Reading a minibinder interface one side chain at a time

The target is a bacterial protein containing a cytidyltransferase-like domain. Its binding site combines a hydrophobic patch, centered on beta strands, with a rim of loops and helices that offers charged side chains and exposed backbone.

Target sequence: MFKLLKIVKVVMVFGAFDGLHPGHLHFFREAKKFGDFLVVSVGTDKNVEKIKGKKPLFHQDERLDLVRECKFVDNAVIGAESEFYDHIKSFKPDVICLGYDQWAKEDEVRGELDKVGLKSTVIKRLKAYEPLRAKSTITKQNSVDF

The starting design is a helical minibinder of 70 residues: SELEELMRAIRETIEELERKIKEKGTEQLEKLLRILKMLLKELEEVGHVLPHIRERAMKHIEKAKEAIAQ

Predicted structure:
């Protein structure tokens, strides 16, 4: 019997991941559905502070270690401080998954990916984590983000 | 050690992929090469291997050997 070989797909996601919670695990699980190899880029301490206005609860190496322990994560790296799209290019992802509230300007992300030669990379925005009980308030109050 | 054995298997598979790509490169071969290089770099940086990472690395090695045989 002759099998049709499936081309392996690389999925990439981004976030601070400052203290893991069920929303992060759900996000990884949903992102993994788009491919065979999940790369997680963990934001540097400097960039997290710049974006959120305060220092992260855990240093970047600690956040990286936590992400590495997650079942669905195949590869975890510290993200770039600058040249974010060159960082993405070095992994040549087939799919980039964004959290519900990440990067409000998807067309800007598309444009930047095109500039670095990633014209076939697909952008997927994933839905927010919604457990049976109310959870969005708890997540925001506990100050963890994608 | 288990880590050293895995890293050796990955390095050997990378070499096989590079030789095959020179002969007859494909999108699948190039992606498998990139994936194995990412895994090797992580293993070198971390210095230990988690059970789920070892399991998936072995599956990627198997896929690479199947693709080489094509």
């Amino acid at each position: 019997m002759f099998k049709l070989l499936k081309i392996v797909k690389v999925v990439m996601v981004f976030g601070a991941f400052d203290g893991l919670h069920p929303g992060h695990l759900h996000f990884f699980r949903e992102a993994k559905k788009f491919g065979d190899f999940l790369v997680v880029s963990v934001g540097t301490d400097k960039n997290v502070e710049k974006i959120k206005g305060k220092k992260p609860l855990f240093h970047q190496d600690e956040r990286l270690d936590l992400v590495r322990e997650c079942k669905f994560v195949d590869n975890a790296v510290i993200g770039a401080e600058s040249e974010f799209y060159d960082h993405i290019k070095s992994f040549k992802p087939d799919v980039i998954c964004l959290g519900y509230d990440q990067w409000a300007k998807e067309d800007e992300v598309r444009g930047e990916l095109d500039k670095v030669g990633l014209k076939s990379t697909v952008i997927k925005r994933l839905k927010a984590y919604e457990p049976l009980r109310a959870k969005s308030t708890i997540t925001k109050q506990n100050s963890v983000d994608f | 050690s288990e880590l050293e054995e895995l890293m050796r298997a990955i390095r050997e598979t990378i070499e096989e992929l590079e030789r095959k790509i020179k002969e007859k490169g494909t999108e699948q071969l190039e992606k498998l090469l990139r994936i194995l290089k990412m895994l090797l770099k992580e293993l070198e940086e971390v210095g230990h291997v988690l059970p789920h990472i070892r399991e998936r690395a072995m599956k990627h090695i198997e896929k690479a050997k199947e693709a080489i045989a094509q």

Every effect on binding described here comes from a computed assessment of a predicted structure, and neither structures nor outcomes are measured. Each step makes one change to the best design so far, and the change is carried forward only if it scores above that design.

What does I53R do on the binder's third helix, where Ile53 rests against the target's Asp74? Computed binding holds about level, so isoleucine stays. The arginine keeps that contact and hydrogen bonds to the target backbone at Arg68, Val73 and Asp74. Losses elsewhere, including the bond from binder His52 to the backbone of target Cys70, may cancel the gain.

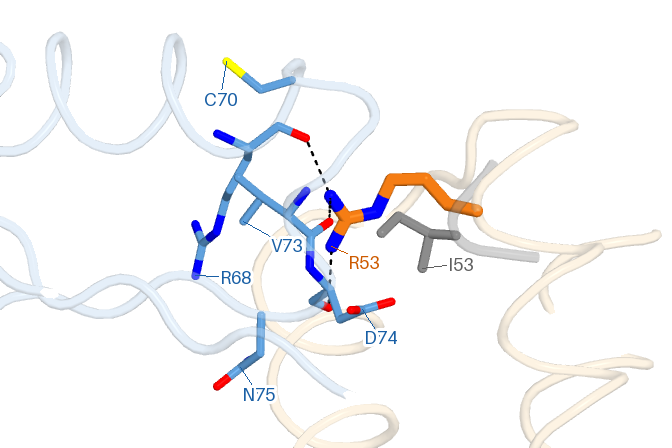
I53R beside target Arg68, Val73 and Asp74, with the old side chain in gray, the new one in orange and target residues in blue. In every panel, a dashed line is a polar contact in that particular model; the text follows the consensus of the predictions, so the two can differ.

How does I35L fare on the second helix, where Ile35 sits against the target's hydrophobic Val8, Val10 and Phe37? It scores far below the starting design. Leucine touches the same residues, and although binder His52 again loses its bond to target Cys70, the contacts do not explain so large a drop. The patch may prefer the shape of isoleucine, which branches closer to the backbone.

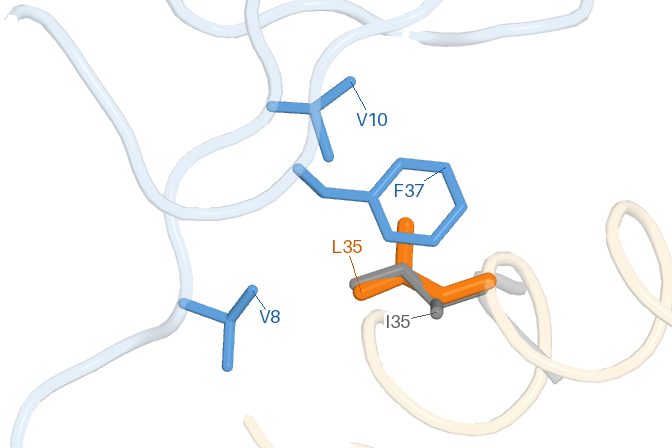
I35L with target Val8, Val10 and Phe37.

One turn along, the binder's Met38 lies against target Phe37 and Phe91, so what happens with M38V? Computed binding goes down. Valine touches Phe37 and the target's Asn75 but no longer reaches Phe91. Methionine's long, flexible side chain probably suits the job of spanning both aromatic rings.

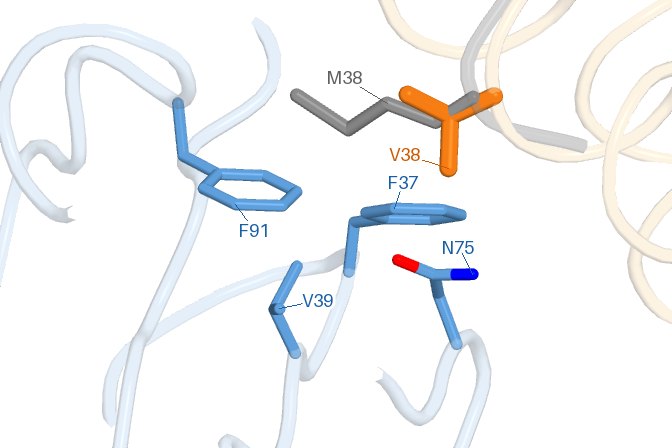
M38V with target Phe37, Asn75 and Phe91.

What about I35Y, which puts an aromatic ring where isoleucine meets target Val8, Val10 and Phe37? The variant scores far below the start. The prediction cannot place this binder reliably, so there are no new contacts to interpret. Tyrosine may simply be too bulky for the space.

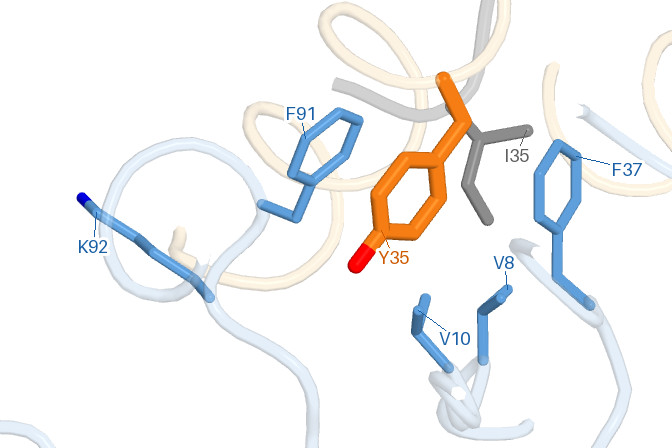
I35Y with target Val8, Val10, Phe37 and Phe91.

Does L50V matter, in a binder loop where Leu50 leans on the target's Glu69? Computed binding goes up, and L50V is carried forward. Valine only grazes target Arg68 and Glu69, but the binder's His48 and His52 gain hydrogen bonds to Arg68, and His52 now touches Glu69. A smaller residue may let its neighbors settle closer, apparently outweighing the loss of binder Met38's contact with target Phe37 and binder Glu45's salt bridge to Arg68.

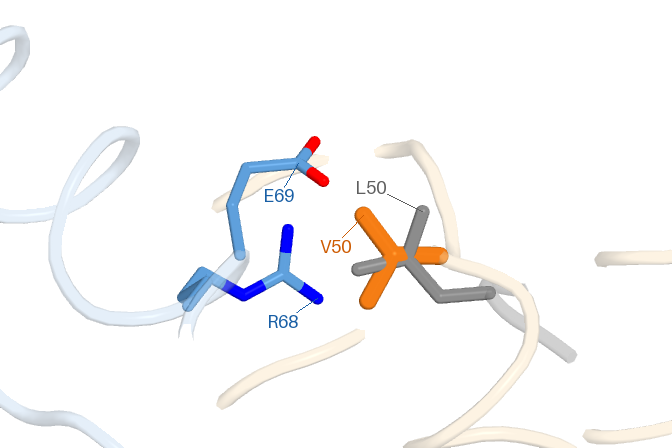
L50V with target Arg68 and Glu69.

Near the start of the second helix, Glu27 touches the target's Ile7, so how does E27F compare? It scores below the best design so far. Phenylalanine might seem a natural partner for isoleucine, yet it finds no lasting contact with the target. The position is probably exposed to solvent and better suited to a flexible polar side chain.

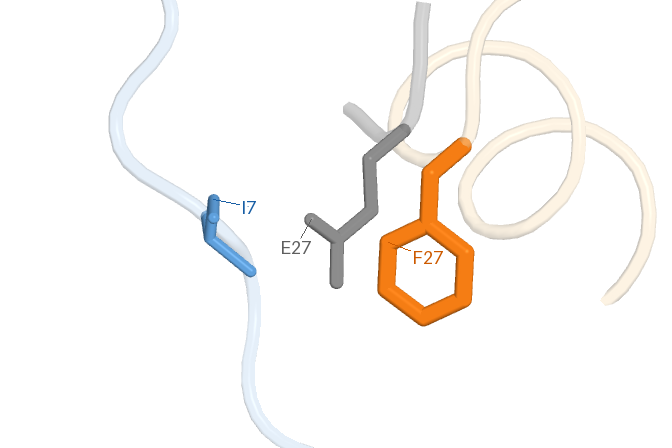
E27F with target Ile7.

What follows from E42Q, given that Glu42 lies against target Arg68, forms a salt bridge with it, and hydrogen bonds to target Asn75 and the backbone of Ala76? The change scores above the best design so far and joins L50V. Glutamine trades the salt bridge for a hydrogen bond, keeps the other partners and adds a bond to the backbone of target Asp74. Its amide can donate hydrogen bonds as well as accept them, which likely suits this exposed backbone. Binder Met38 and Glu45 also regain their lost contacts, while His48 and His52 give up their bonds to Arg68.

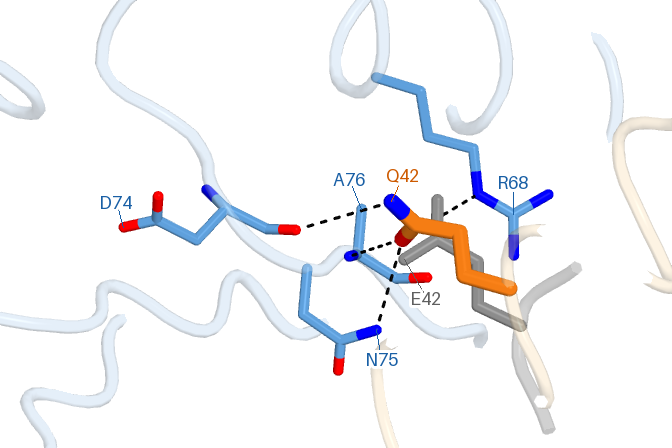
E42Q with target Arg68, Asp74, Asn75 and Ala76.

How does K31L turn out, when Lys31 lies along target Ile7 and Val8, bonds to the Val8 backbone and forms a salt bridge with target Asp94? Computed binding goes down sharply. Leucine retains only the packing against Val8, and the binder's Glu27 and Gln28 lose touch with Ile7. Lysine seems to do double duty here, packing with its carbon chain while its charged tip makes polar bonds.

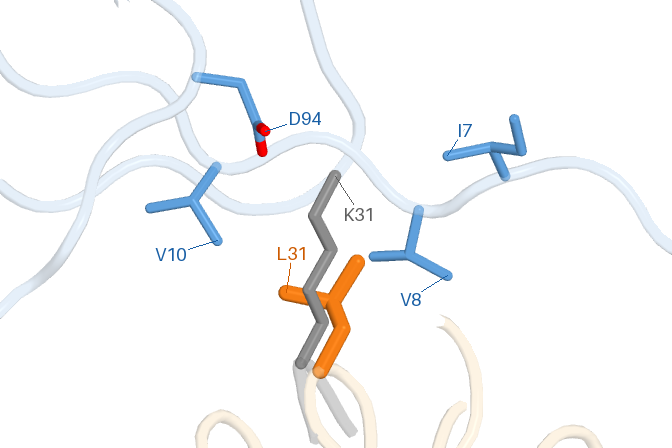
K31L with target Ile7, Val8 and Asp94.

Does V46T alter anything where the binder's Val46 touches target Arg68? The two designs score about the same, and valine remains. Threonine has a similar branched shape and makes the same contact, suggesting that this spot tolerates a hydroxyl without rewarding it.

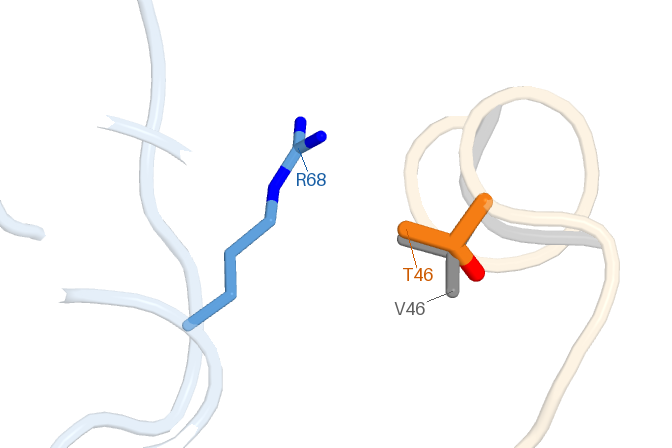
V46T with target Arg68.

The binder's His52 now touches target Glu69 and Lys71 and hydrogen bonds to the backbone of Cys70 and Val73, so what does H52Y bring? It scores below the best design so far. Tyrosine keeps only the contact with Lys71. Histidine's compact ring probably places its nitrogens against this target loop in a way that tyrosine's distant hydroxyl cannot copy.

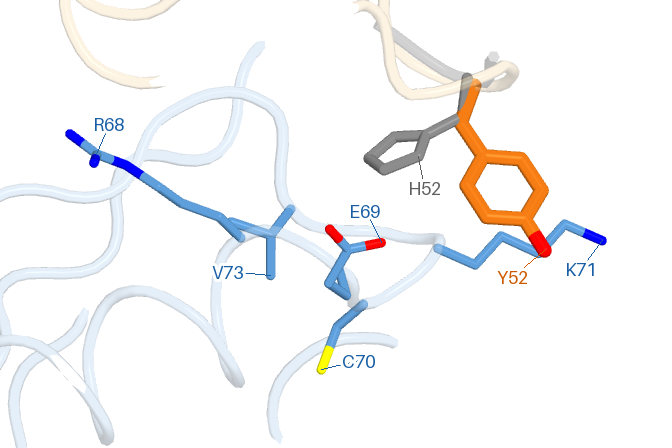
H52Y with target Glu69, Cys70, Lys71 and Val73.

What does E27Q do to a residue that touches target Ile7 and sits near the similarly charged Asp94? Computed binding is essentially unchanged, so glutamate stays. Glutamine preserves the Ile7 contact and removes the pairing of negative charges. Taken with E27F, this suggests that the repulsion costs little and that either flexible polar residue will serve.

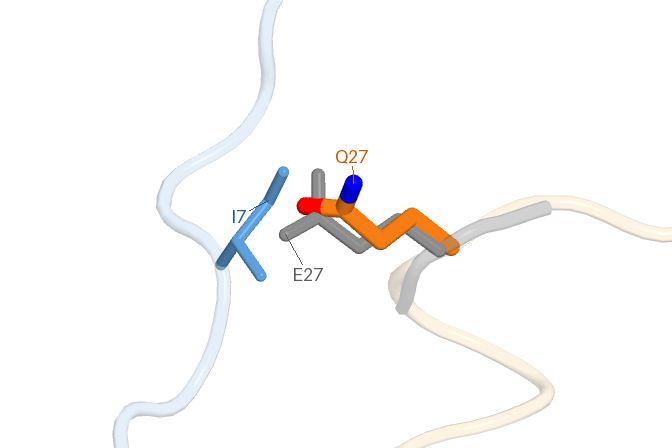
E27Q with target Ile7.

How does I35F, a ring without tyrosine's hydroxyl, compare with isoleucine against target Val8, Val10 and Phe37? It scores far below the best design so far. Again no dependable bound arrangement emerges, so the hydroxyl alone is unlikely to explain the tyrosine result. With leucine also faring badly, the patch appears to select for size and shape as well as hydrophobicity.

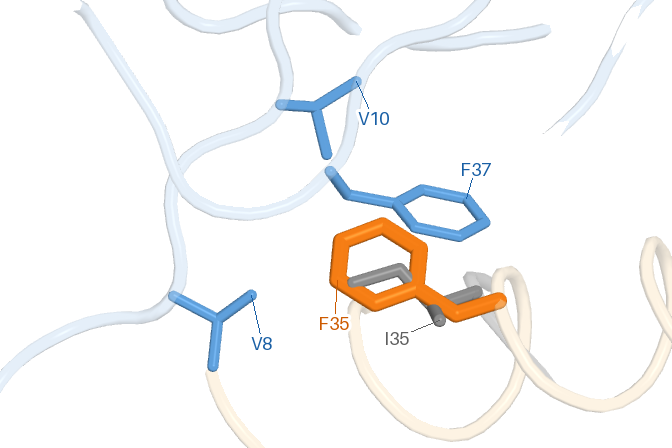
I35F with target Val8, Val10 and Phe37.

What happens when E45R reverses the charge of a binder residue that forms a salt bridge with target Arg68? Computed binding goes down. The new arginine has no stable partner on the target, and binder Gln42 loses its hydrogen bond to target Asn75. Since L50V improved the design despite losing the same bridge, placing a positive charge near Arg68 may be part of the cost.

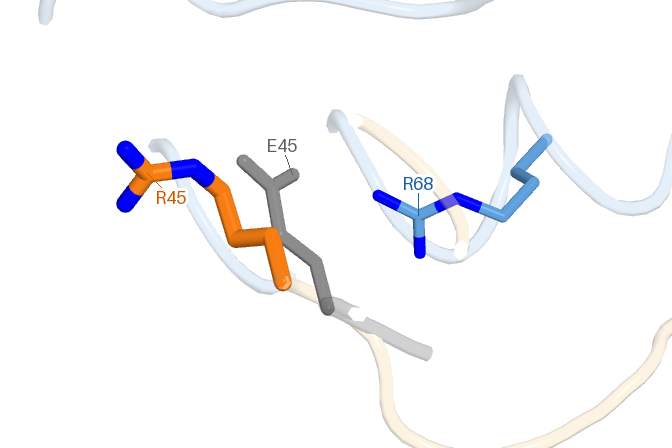
E45R with target Arg68.

The binder's Arg34 rests against another positive residue, target Lys92, so what is the effect of R34A? The variant scores below the best design so far. Alanine makes no consistent contact, and the binder's Gln28 and Lys31 lose some of their contacts with target Ile7 and Val8. The long arginine may help seat this stretch of helix, a benefit worth more than any repulsion costs.

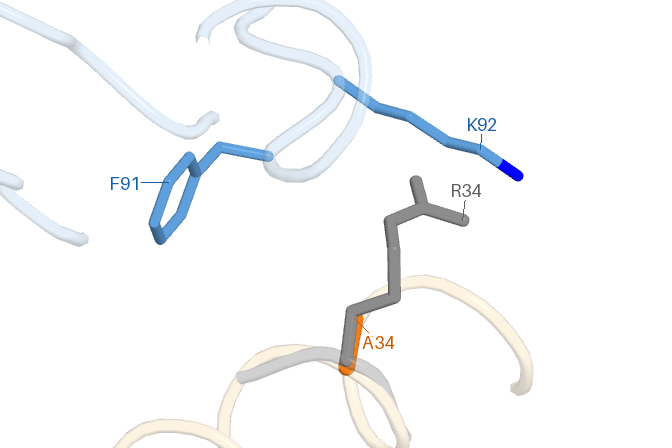
R34A with target Phe91 and Lys92.

What comes of K31G, which removes the side chain that reaches target Ile7, Val8 and Asp94? Computed binding goes down. Glycine holds on to none of them, and binder Gln28 loses its bond to the Val8 backbone. The drop is milder than with leucine, perhaps because Gln28 finds target Leu5 and binder Arg34 bonds to the backbone of target Phe91. Both variants point to the value of lysine's reach and charged tip.

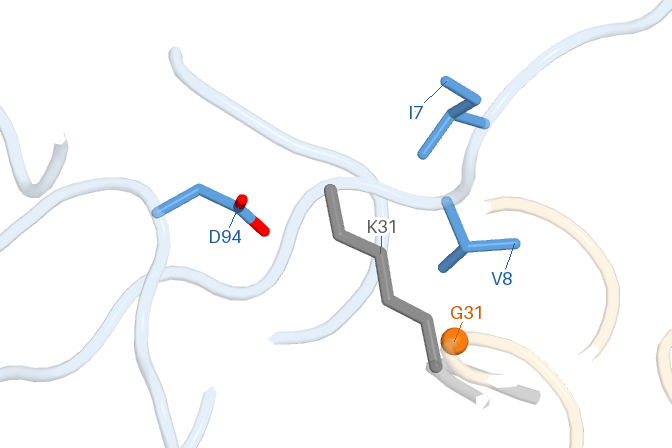
K31G with target Ile7, Val8 and Asp94.

How does R56Y fare on the third helix, where Arg56 forms a salt bridge with target Asp74, bonds to the backbone of Lys71 and sits near the target's positive Lys32? It scores about level with the best design so far and is not kept. Tyrosine lies against target Phe72 and Asp74 and bonds to the Phe72 backbone, while binder His60 gains a bond to Asp74. One set of contacts seems to substitute for the other.

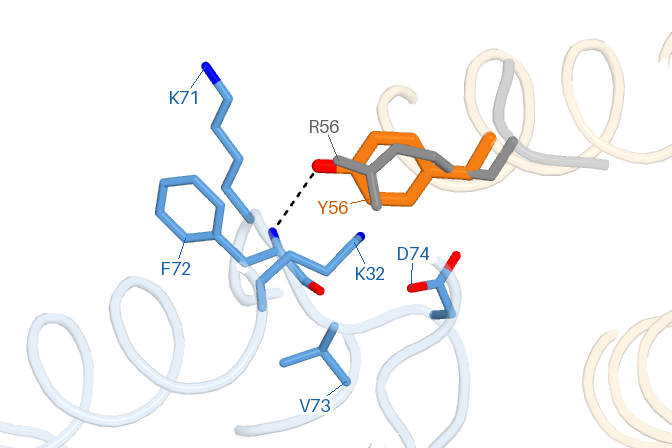
R56Y with target Lys32, Lys71, Phe72 and Asp74.

And R56S, which puts a small polar residue in place of that same arginine beside target Lys32, Lys71 and Asp74? Computed binding goes up, and the change is kept. Serine hydrogen bonds to Asp74, while binder His52 gains a bond to the backbone of target Arg68 and packing against Cys70. Tyrosine also removed the positive charge without a net benefit, so serine's small size may be what helps, letting His52 fit more closely.

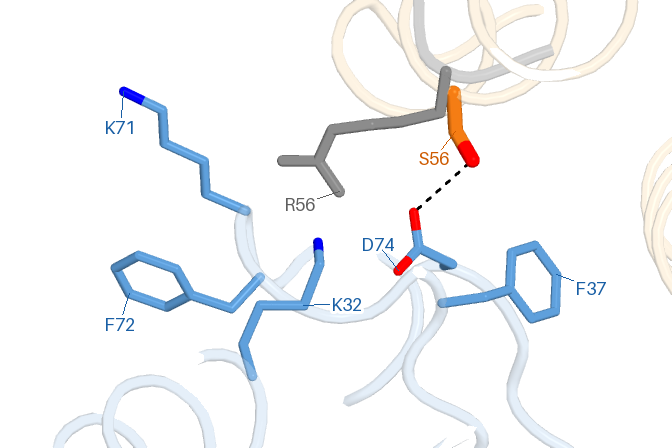
R56S with target Lys32, Lys71 and Asp74.

The best design overall carries E42Q+L50V+R56S. It scores far above the start, and its interface is predicted with confidence.

Final sequence: SELEELMRAIRETIEELERKIKEKGTEQLEKLLRILKMLLKQLEEVGHVVPHIRESAMKHIEKAKEAIAQ

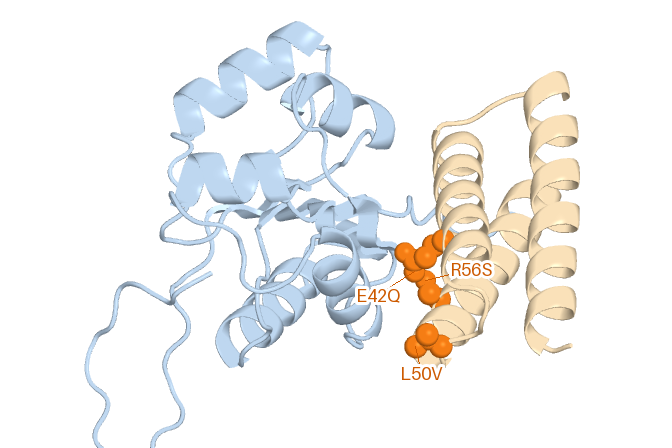
The whole final complex, with the target in pale blue, the binder in pale orange and the side chains that differ from the start as orange spheres.

The predictions favor a binder whose second helix fits closely over the target's hydrophobic patch, with isoleucine at position 35 against Val8, Val10 and Phe37, and a long methionine at 38 reaching Phe91. Beside them, they favor keeping binder Lys31 for its packing and its salt bridge to target Asp94, along with the long side chain of binder Arg34.

Along the target's polar stretch from Arg68 to Ala76, the preferred binder residues are an amide at 42 and histidine at 52 to bond with exposed backbone, an acid at 45, and the smaller valine at 50 and serine at 56. Positions 27, 46 and 53 each tolerate a polar substitute without gain. The predictions argue against leucine or aromatic rings at 35, phenylalanine at 27, tyrosine at 52, a positive charge at 45, and shortening the side chains at 31, 34 or 38.